The target was a 4Fe-4S dicluster domain-containing protein.

Target sequence: MTMQQGFYFDQTVCTRCCTCIVACKDWHDVPAGPASYLRIKTVEKGVYPEVSVHHMFLSCYHCAEPVCVAACPAEAITKRSTDGIVVVDRDACLGKDSCGGACLDLCPYDAPQFGAEPDAKMQKCDFCIDRLEENKNPICVDACPFYALDAGPVEELRTRHGGAREVEGFNPDKVDPSLVVKPRIDTRGLKVQKIVTAPRPTQ

Starting nanobody, numbered sequentially along the chain: QVQLQESGGGLVEAGGSLRLSCLGSGLFSEVHFVGWFRQAPGKEREFVASIVLILDKPNYADSVKGRFTISRDNAKNTVYLQMSSLKPEDTAVYYCAGALYGPRRVWGQGTQVTVSS

This is the structural model for those sequences.
Amino acid sequence: MTMQQGFYFDQTVCTRCCTCIVACKDWHDVPAGPASYLRIKTVEKGVYPEVSVHHMFLSCYHCAEPVCVAACPAEAITKRSTDGIVVVDRDACLGKDSCGGACLDLCPYDAPQFGAEPDAKMQKCDFCIDRLEENKNPICVDACPFYALDAGPVEELRTRHGGAREVEGFNPDKVDPSLVVKPRIDTRGLKVQKIVTAPRPTQ
Amino acid sequence: QVQLQESGGGLVEAGGSLRLSCLGSGLFSEVHFVGWFRQAPGKEREFVASIVLILDKPNYADSVKGRFTISRDNAKNTVYLQMSSLKPEDTAVYYCAGALYGPRRVWGQGTQVTVSS
């Protein structure tokens, strides 16, 4: 039986401190530049004094129906059968200038990332496989000072945390992302004023 | 579910032109990406051109840039590969492939293009 790995994110405790982003870049040796495996999307709603703010953890969610796999002309992207982790073979990747980066274009969450170097190879969250092999959490989970993140088999996460598959500012799309979210306070009826994603996604 | 059918191949002299068609049937509305690939005898299949359908965004392998143009006709569920300035090294079986939602990819049966010198 496949044990699909996934993430839990608690919107009620995330402060947008970006500690998870820095930890992820450090763990994966991601150089300074446009590539970032994690991002925080912030939605501001309402006008003073009725204002709300909520944050959304953006990463690769190792989808059950990963369109990036089918779109890669080099077949460099695969979904592992044992844990459902979507991985890239960077040696097989043709490079963005050679293939145009359909994986990034088609991902609803901009999870595939490219550095600034010519013909950059695709990189993205790999669920910290090296840590998983040592029975450790992904570095982003361990780094969060507010305990906003959890990781593990997605069905166990749903049982443990409950939560929602869709929240404002996050569309599960047909790719079926392996993510469970505890939504922040209901803000229905408030008008979106500002949306910021930090760091900005690769284009 | 989704089927792809290539057509338009044939024999052409060097410097000539051909237009290949990739006709989709069935649940073609579920296809988000169409790619053209080619395989010469004794060689591995290689990428030629692609189009991300929702964005109408083409991409080309370096070997065909400036000579080949990919386009589509939504009303006919068809993606075209216009090939110009053909060279003998363009000789191959040309395949179209569609990327469906999820990991699924569908291939056509292929159409032969032969460029004589």

All structures and effects on binding here are a model's predictions, and none was measured.

The first step was R105I, in the binder's CDR3. The arginine lay against target A70 and hydrogen-bonded to the backbone of A70 and C72. The variant ranked lower than the starting design, which remained the template. The model could not place it reliably, perhaps because an isoleucine side chain cannot donate hydrogen bonds.

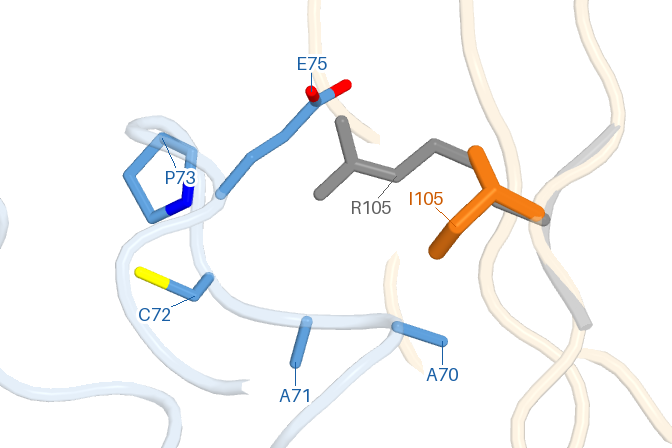
R105I overlaid on the earlier pose near target A70, C72 and E75, with the old side chain gray, the new one orange and target residues blue. Throughout, dashed lines are the polar contacts of just the one model drawn; the description keeps to bonds found in a majority of the models.

Next came Y101R, also in CDR3, where the tyrosine hydrogen-bonded to target D173 and rested against D173, K174 and V175. Computed binding went down sharply. No dependable pose emerged. Arginine might have paired with D173, but it also replaced a flat ring with a flexible, positive chain beside the positive K174.

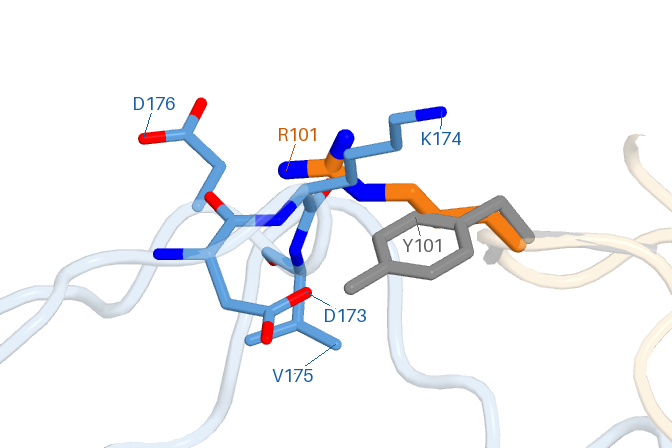
Y101R overlaid on the earlier pose, with target D173, K174, V175 and D176.

Y101H put a smaller ring in place of the same tyrosine along target D173 to V175. The ranking was essentially unchanged, and the template was kept. Histidine leaned on target E65 instead, while binder G102 lost its backbone hydrogen bond to E65. This suggested that the tyrosine's particular contacts were replaceable.

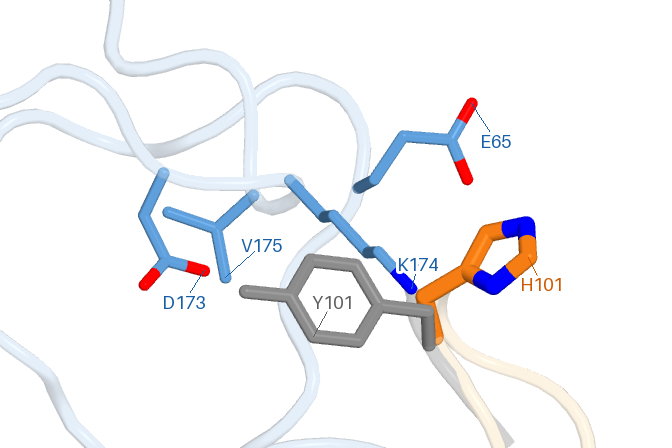
Y101H with target E65, D173, K174 and V175.

R105M returned to the arginine that bonded to the backbone of target A70 and C72. This variant was less likely to bind, by the model. Its position on the target was uncertain. Methionine is long and flexible like arginine but lacks its charge and hydrogen-bond donors, so reach alone seemed insufficient.

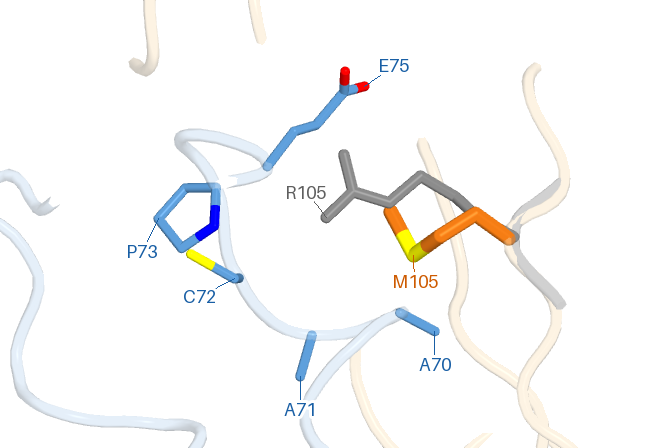
R105M overlaid on the earlier pose, with target A70 to P73 and E75.

In CDR1, E30A shortened a glutamate that only grazed target K174. Computed binding held level, and the change was not adopted. Alanine made no consistent contact with the target, so any attraction between the glutamate and the lysine had probably mattered little.

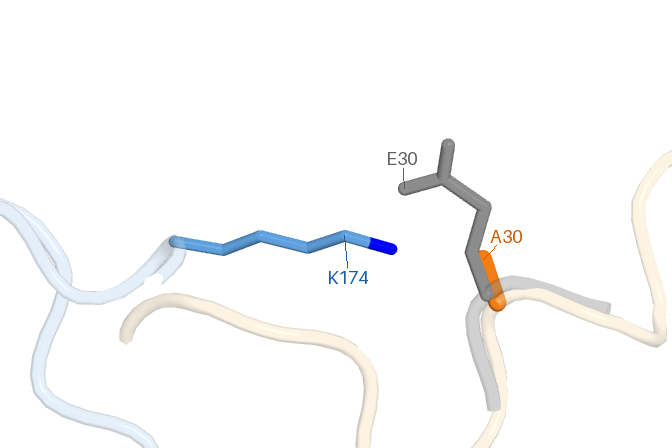
E30A with target K174.

R104Y replaced a CDR3 arginine that had only marginal contact with target A70. The change was predicted to improve binding, and the variant became the template. Tyrosine touched A70 just as lightly, but the neighboring binder residue R105 gained a salt bridge to target E75. The benefit may have been indirect, with the loop settling differently once it no longer held adjacent positive charges.

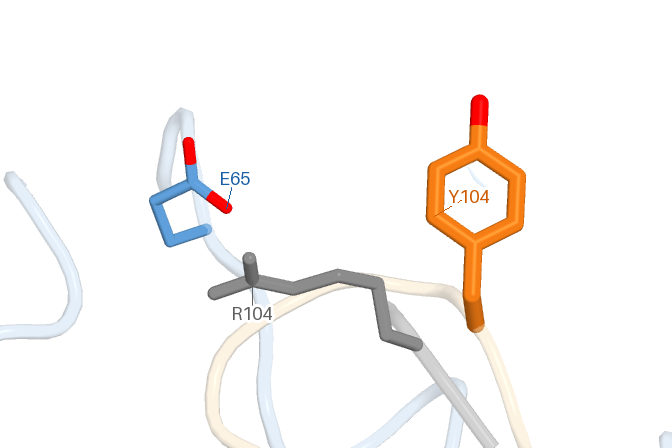
R104Y with target E65.

The following step, V52S, altered a CDR2 valine nestled against target A102, D105 and L106. The variant ranked far below the template. The model found no convincing placement for it. A small polar serine was probably a poor substitute for a branched hydrocarbon on this largely nonpolar face of a helix.

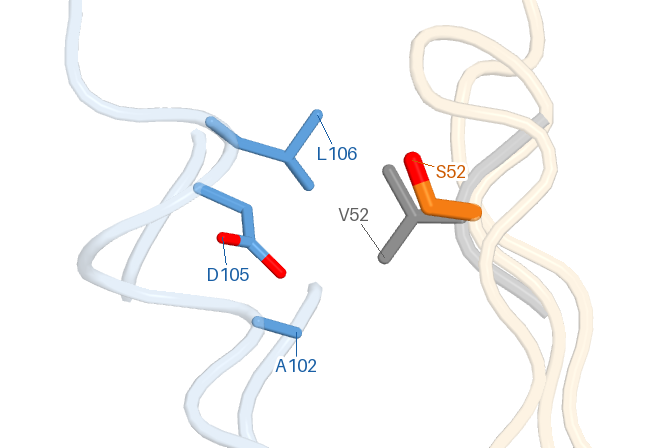
V52S overlaid on the earlier pose, with target A102, D105 and L106.

Y101F removed the hydroxyl from the binder's tyrosine, which in this template lay against target K174. The variant was about as likely to bind, by the model, so tyrosine stayed. Phenylalanine kept the K174 contact. Together with the histidine and arginine results, this suggested that an aromatic ring mattered more here than the hydroxyl.

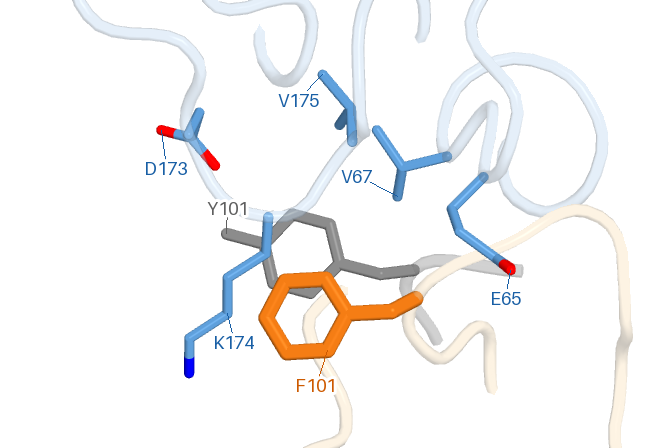
Y101F with target E65, V67 and D173 to V175.

K57R exchanged one positive residue for another in CDR2. The lysine lay along target D105, formed a salt bridge with it and hydrogen-bonded to the backbone of G100. Computed binding went down. Arginine kept the salt bridge and the hydrogen bond but rested on G100 instead of D105, and binder N59 lost a hydrogen bond to the backbone of target S98. The bulkier group may have disturbed its neighbor, showing how a change can preserve charge and still alter the fit.

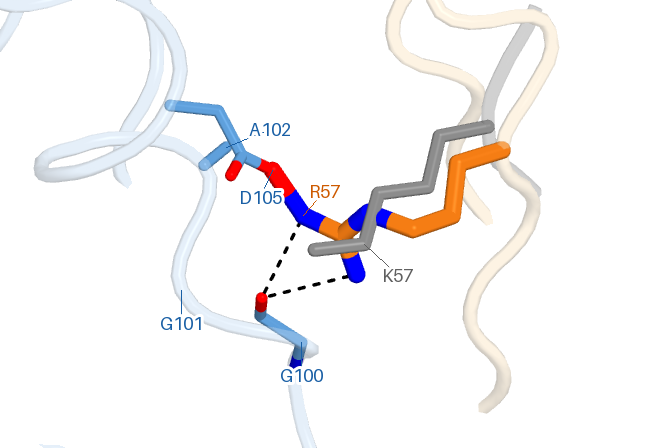
K57R with target G100, G101, A102 and D105.

F33W enlarged a CDR1 ring that sat against target A71 and A102. This variant ranked higher and took over as the template, carrying R104Y with it. Tryptophan kept the contact with A71 and reached P73 in place of A102. Its broader ring plausibly covered the nonpolar alanine and proline surface more fully.

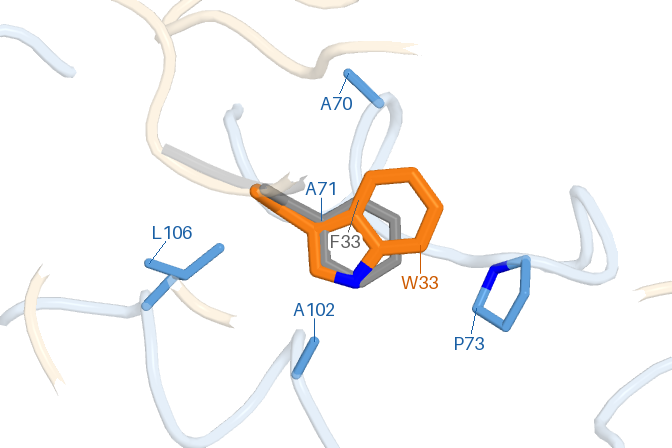
F33W with target A70, A71, P73, A102 and L106.

G102L added a side chain to a CDR3 glycine that skimmed target E65, P66, V67 and A70. The change was predicted to impair binding severely. Leucine pressed against E65, and binder P103 lost its contact with target P66. The loop probably needed glycine's small size or backbone freedom to lie close to the target.

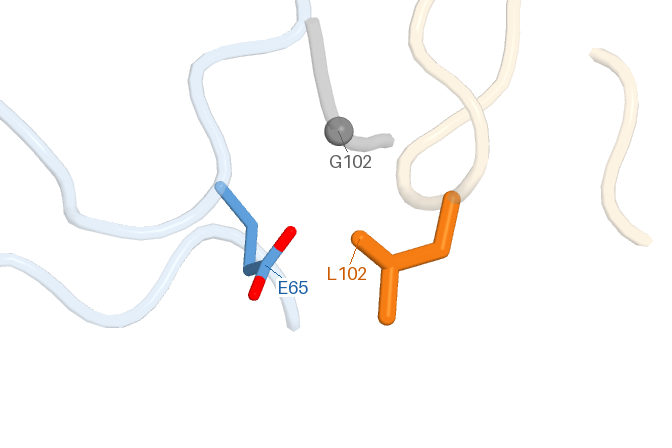
G102L beside target E65, with the old binder overlaid on the new pose.

Nearby, L100F replaced a binder leucine in slight contact with target V67 and A70. The ranking hardly moved, and the template stood. Phenylalanine only brushed V67, so its extra bulk apparently found little surface to cover.

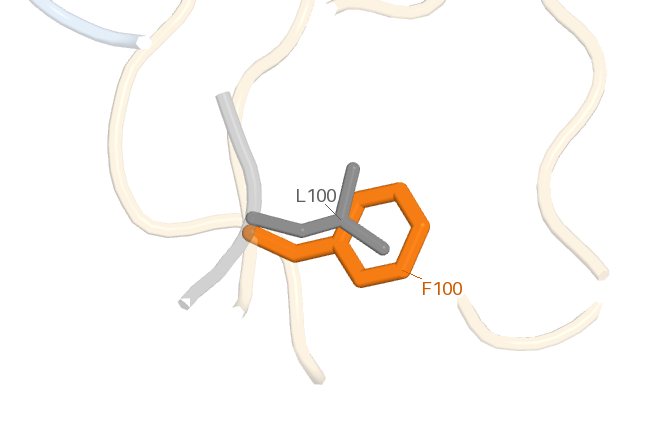
L100F, with no target residue close enough to be drawn.

Back in CDR2, L55H changed a leucine that rested on target D105. By the model, binding became less likely. Histidine made only faint contact with D105, although binder W33 gained a contact with target L106. A polar residue might seem a natural partner for aspartate, but leucine's close fit appeared to be worth more.

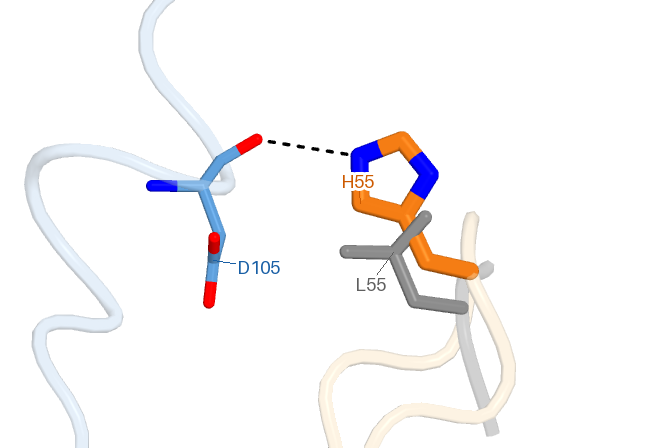
L55H with target D105.

R105A cut back the binder arginine, which now bridged to target E75 as well as bonding to the backbone of A70 and C72. Computed binding fell steeply. As with isoleucine and methionine, no trustworthy pose was found. All of these replacements lacked arginine's charged, hydrogen-bonding tip, which pointed to that group as an anchor.

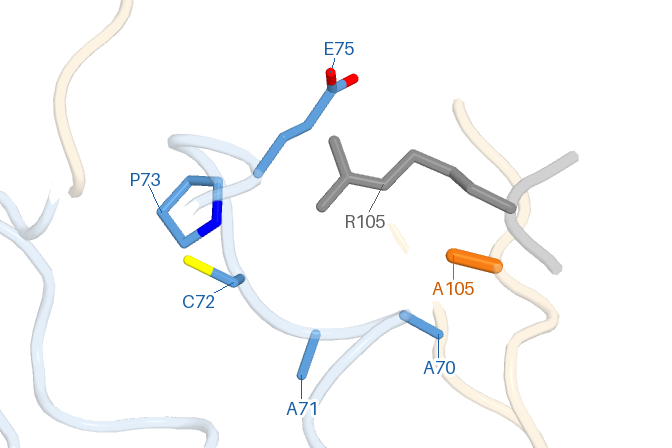
R105A with target A70 to P73 and E75.

S50A took the hydroxyl off a CDR2 serine that scarcely reached target C99. The variant ranked much lower. It could not be placed with confidence, and so slight a contact did not explain the loss. The hydroxyl may have supported the binder's own structure.

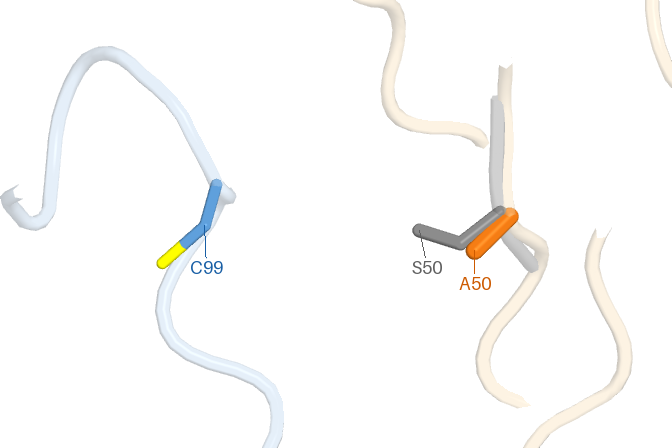
S50A overlaid on the earlier pose, with target C99.

H32V changed a CDR1 histidine that lay against target L106. Computed binding went up, and this variant became the template. Valine touched the same residue, so the gain involved no new partner. A compact, nonpolar side chain probably suited the leucine better than a polar ring did.

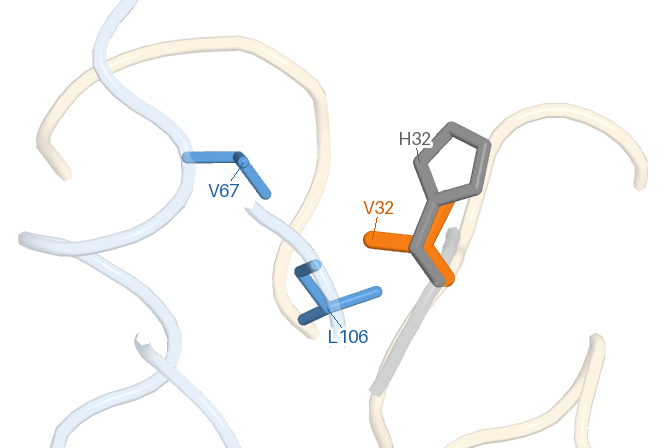
H32V with target V67 and L106.

V52A trimmed the binder valine that met target A102 and L106. The change was predicted to impair binding and was set aside. Alanine held no lasting contact with the target. Since both serine and alanine fell short, the position seemed to need valine's bulk, and being nonpolar was not enough.

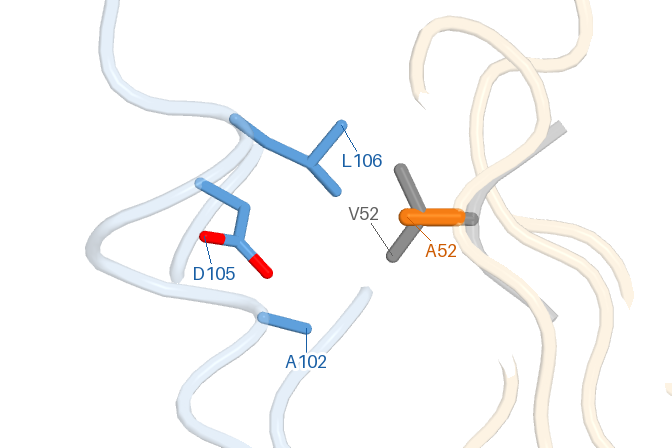
V52A with target A102, D105 and L106.

The best design was therefore H32V+F33W+R104Y. It ranked far above the starting nanobody, and its interface was predicted with confidence.

Final sequence: QVQLQESGGGLVEAGGSLRLSCLGSGLFSEVVWVGWFRQAPGKEREFVASIVLILDKPNYADSVKGRFTISRDNAKNTVYLQMSSLKPEDTAVYYCAGALYGPYRVWGQGTQVTVSS

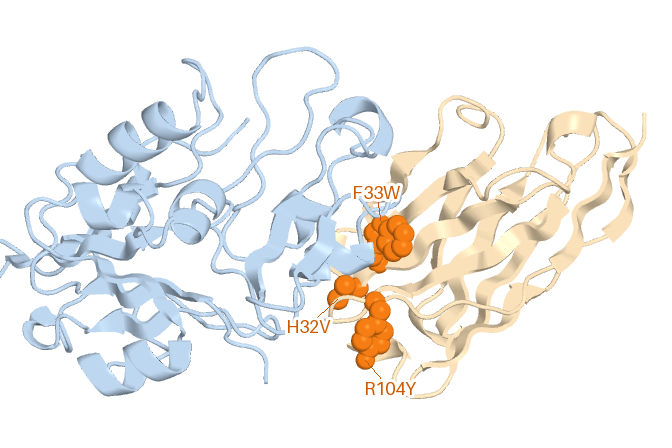
The final complex, with the target pale blue, the binder pale orange and the side chains that differ from the start as orange spheres.

The predictions favored a binder that covered the target's nonpolar surfaces with well-fitted side chains. Binder W33 supplied a broad ring against target A71, while V32 and V52 supplied branched hydrocarbons against L106, with V52 also meeting A102. Binder L55 fitted against target D105. Framework F37 and F47 covered target P73, and binder A99 and P103 lay along the stretch from P66 to A71, though none of these was varied.

Among the polar contacts, the model preferred arginine at binder position 105 for bonding to the backbone of target A70 and C72. It also preferred lysine at 57 for target D105 and G100, beside binder N59, which bonded to the backbone of S98 and C99. In the final design, the salt bridge to target E75 came from framework R45. Binder position 101 accepted each aromatic ring tried, and 104 did better with tyrosine than with arginine despite little direct contact.

The changes to avoid, by these predictions, were nonpolar residues at binder position 105, smaller residues at 52, arginine at 57 or 101, and histidine at 55. The model also favored keeping G102 and S50, where light contact with the target did not mean freedom to change.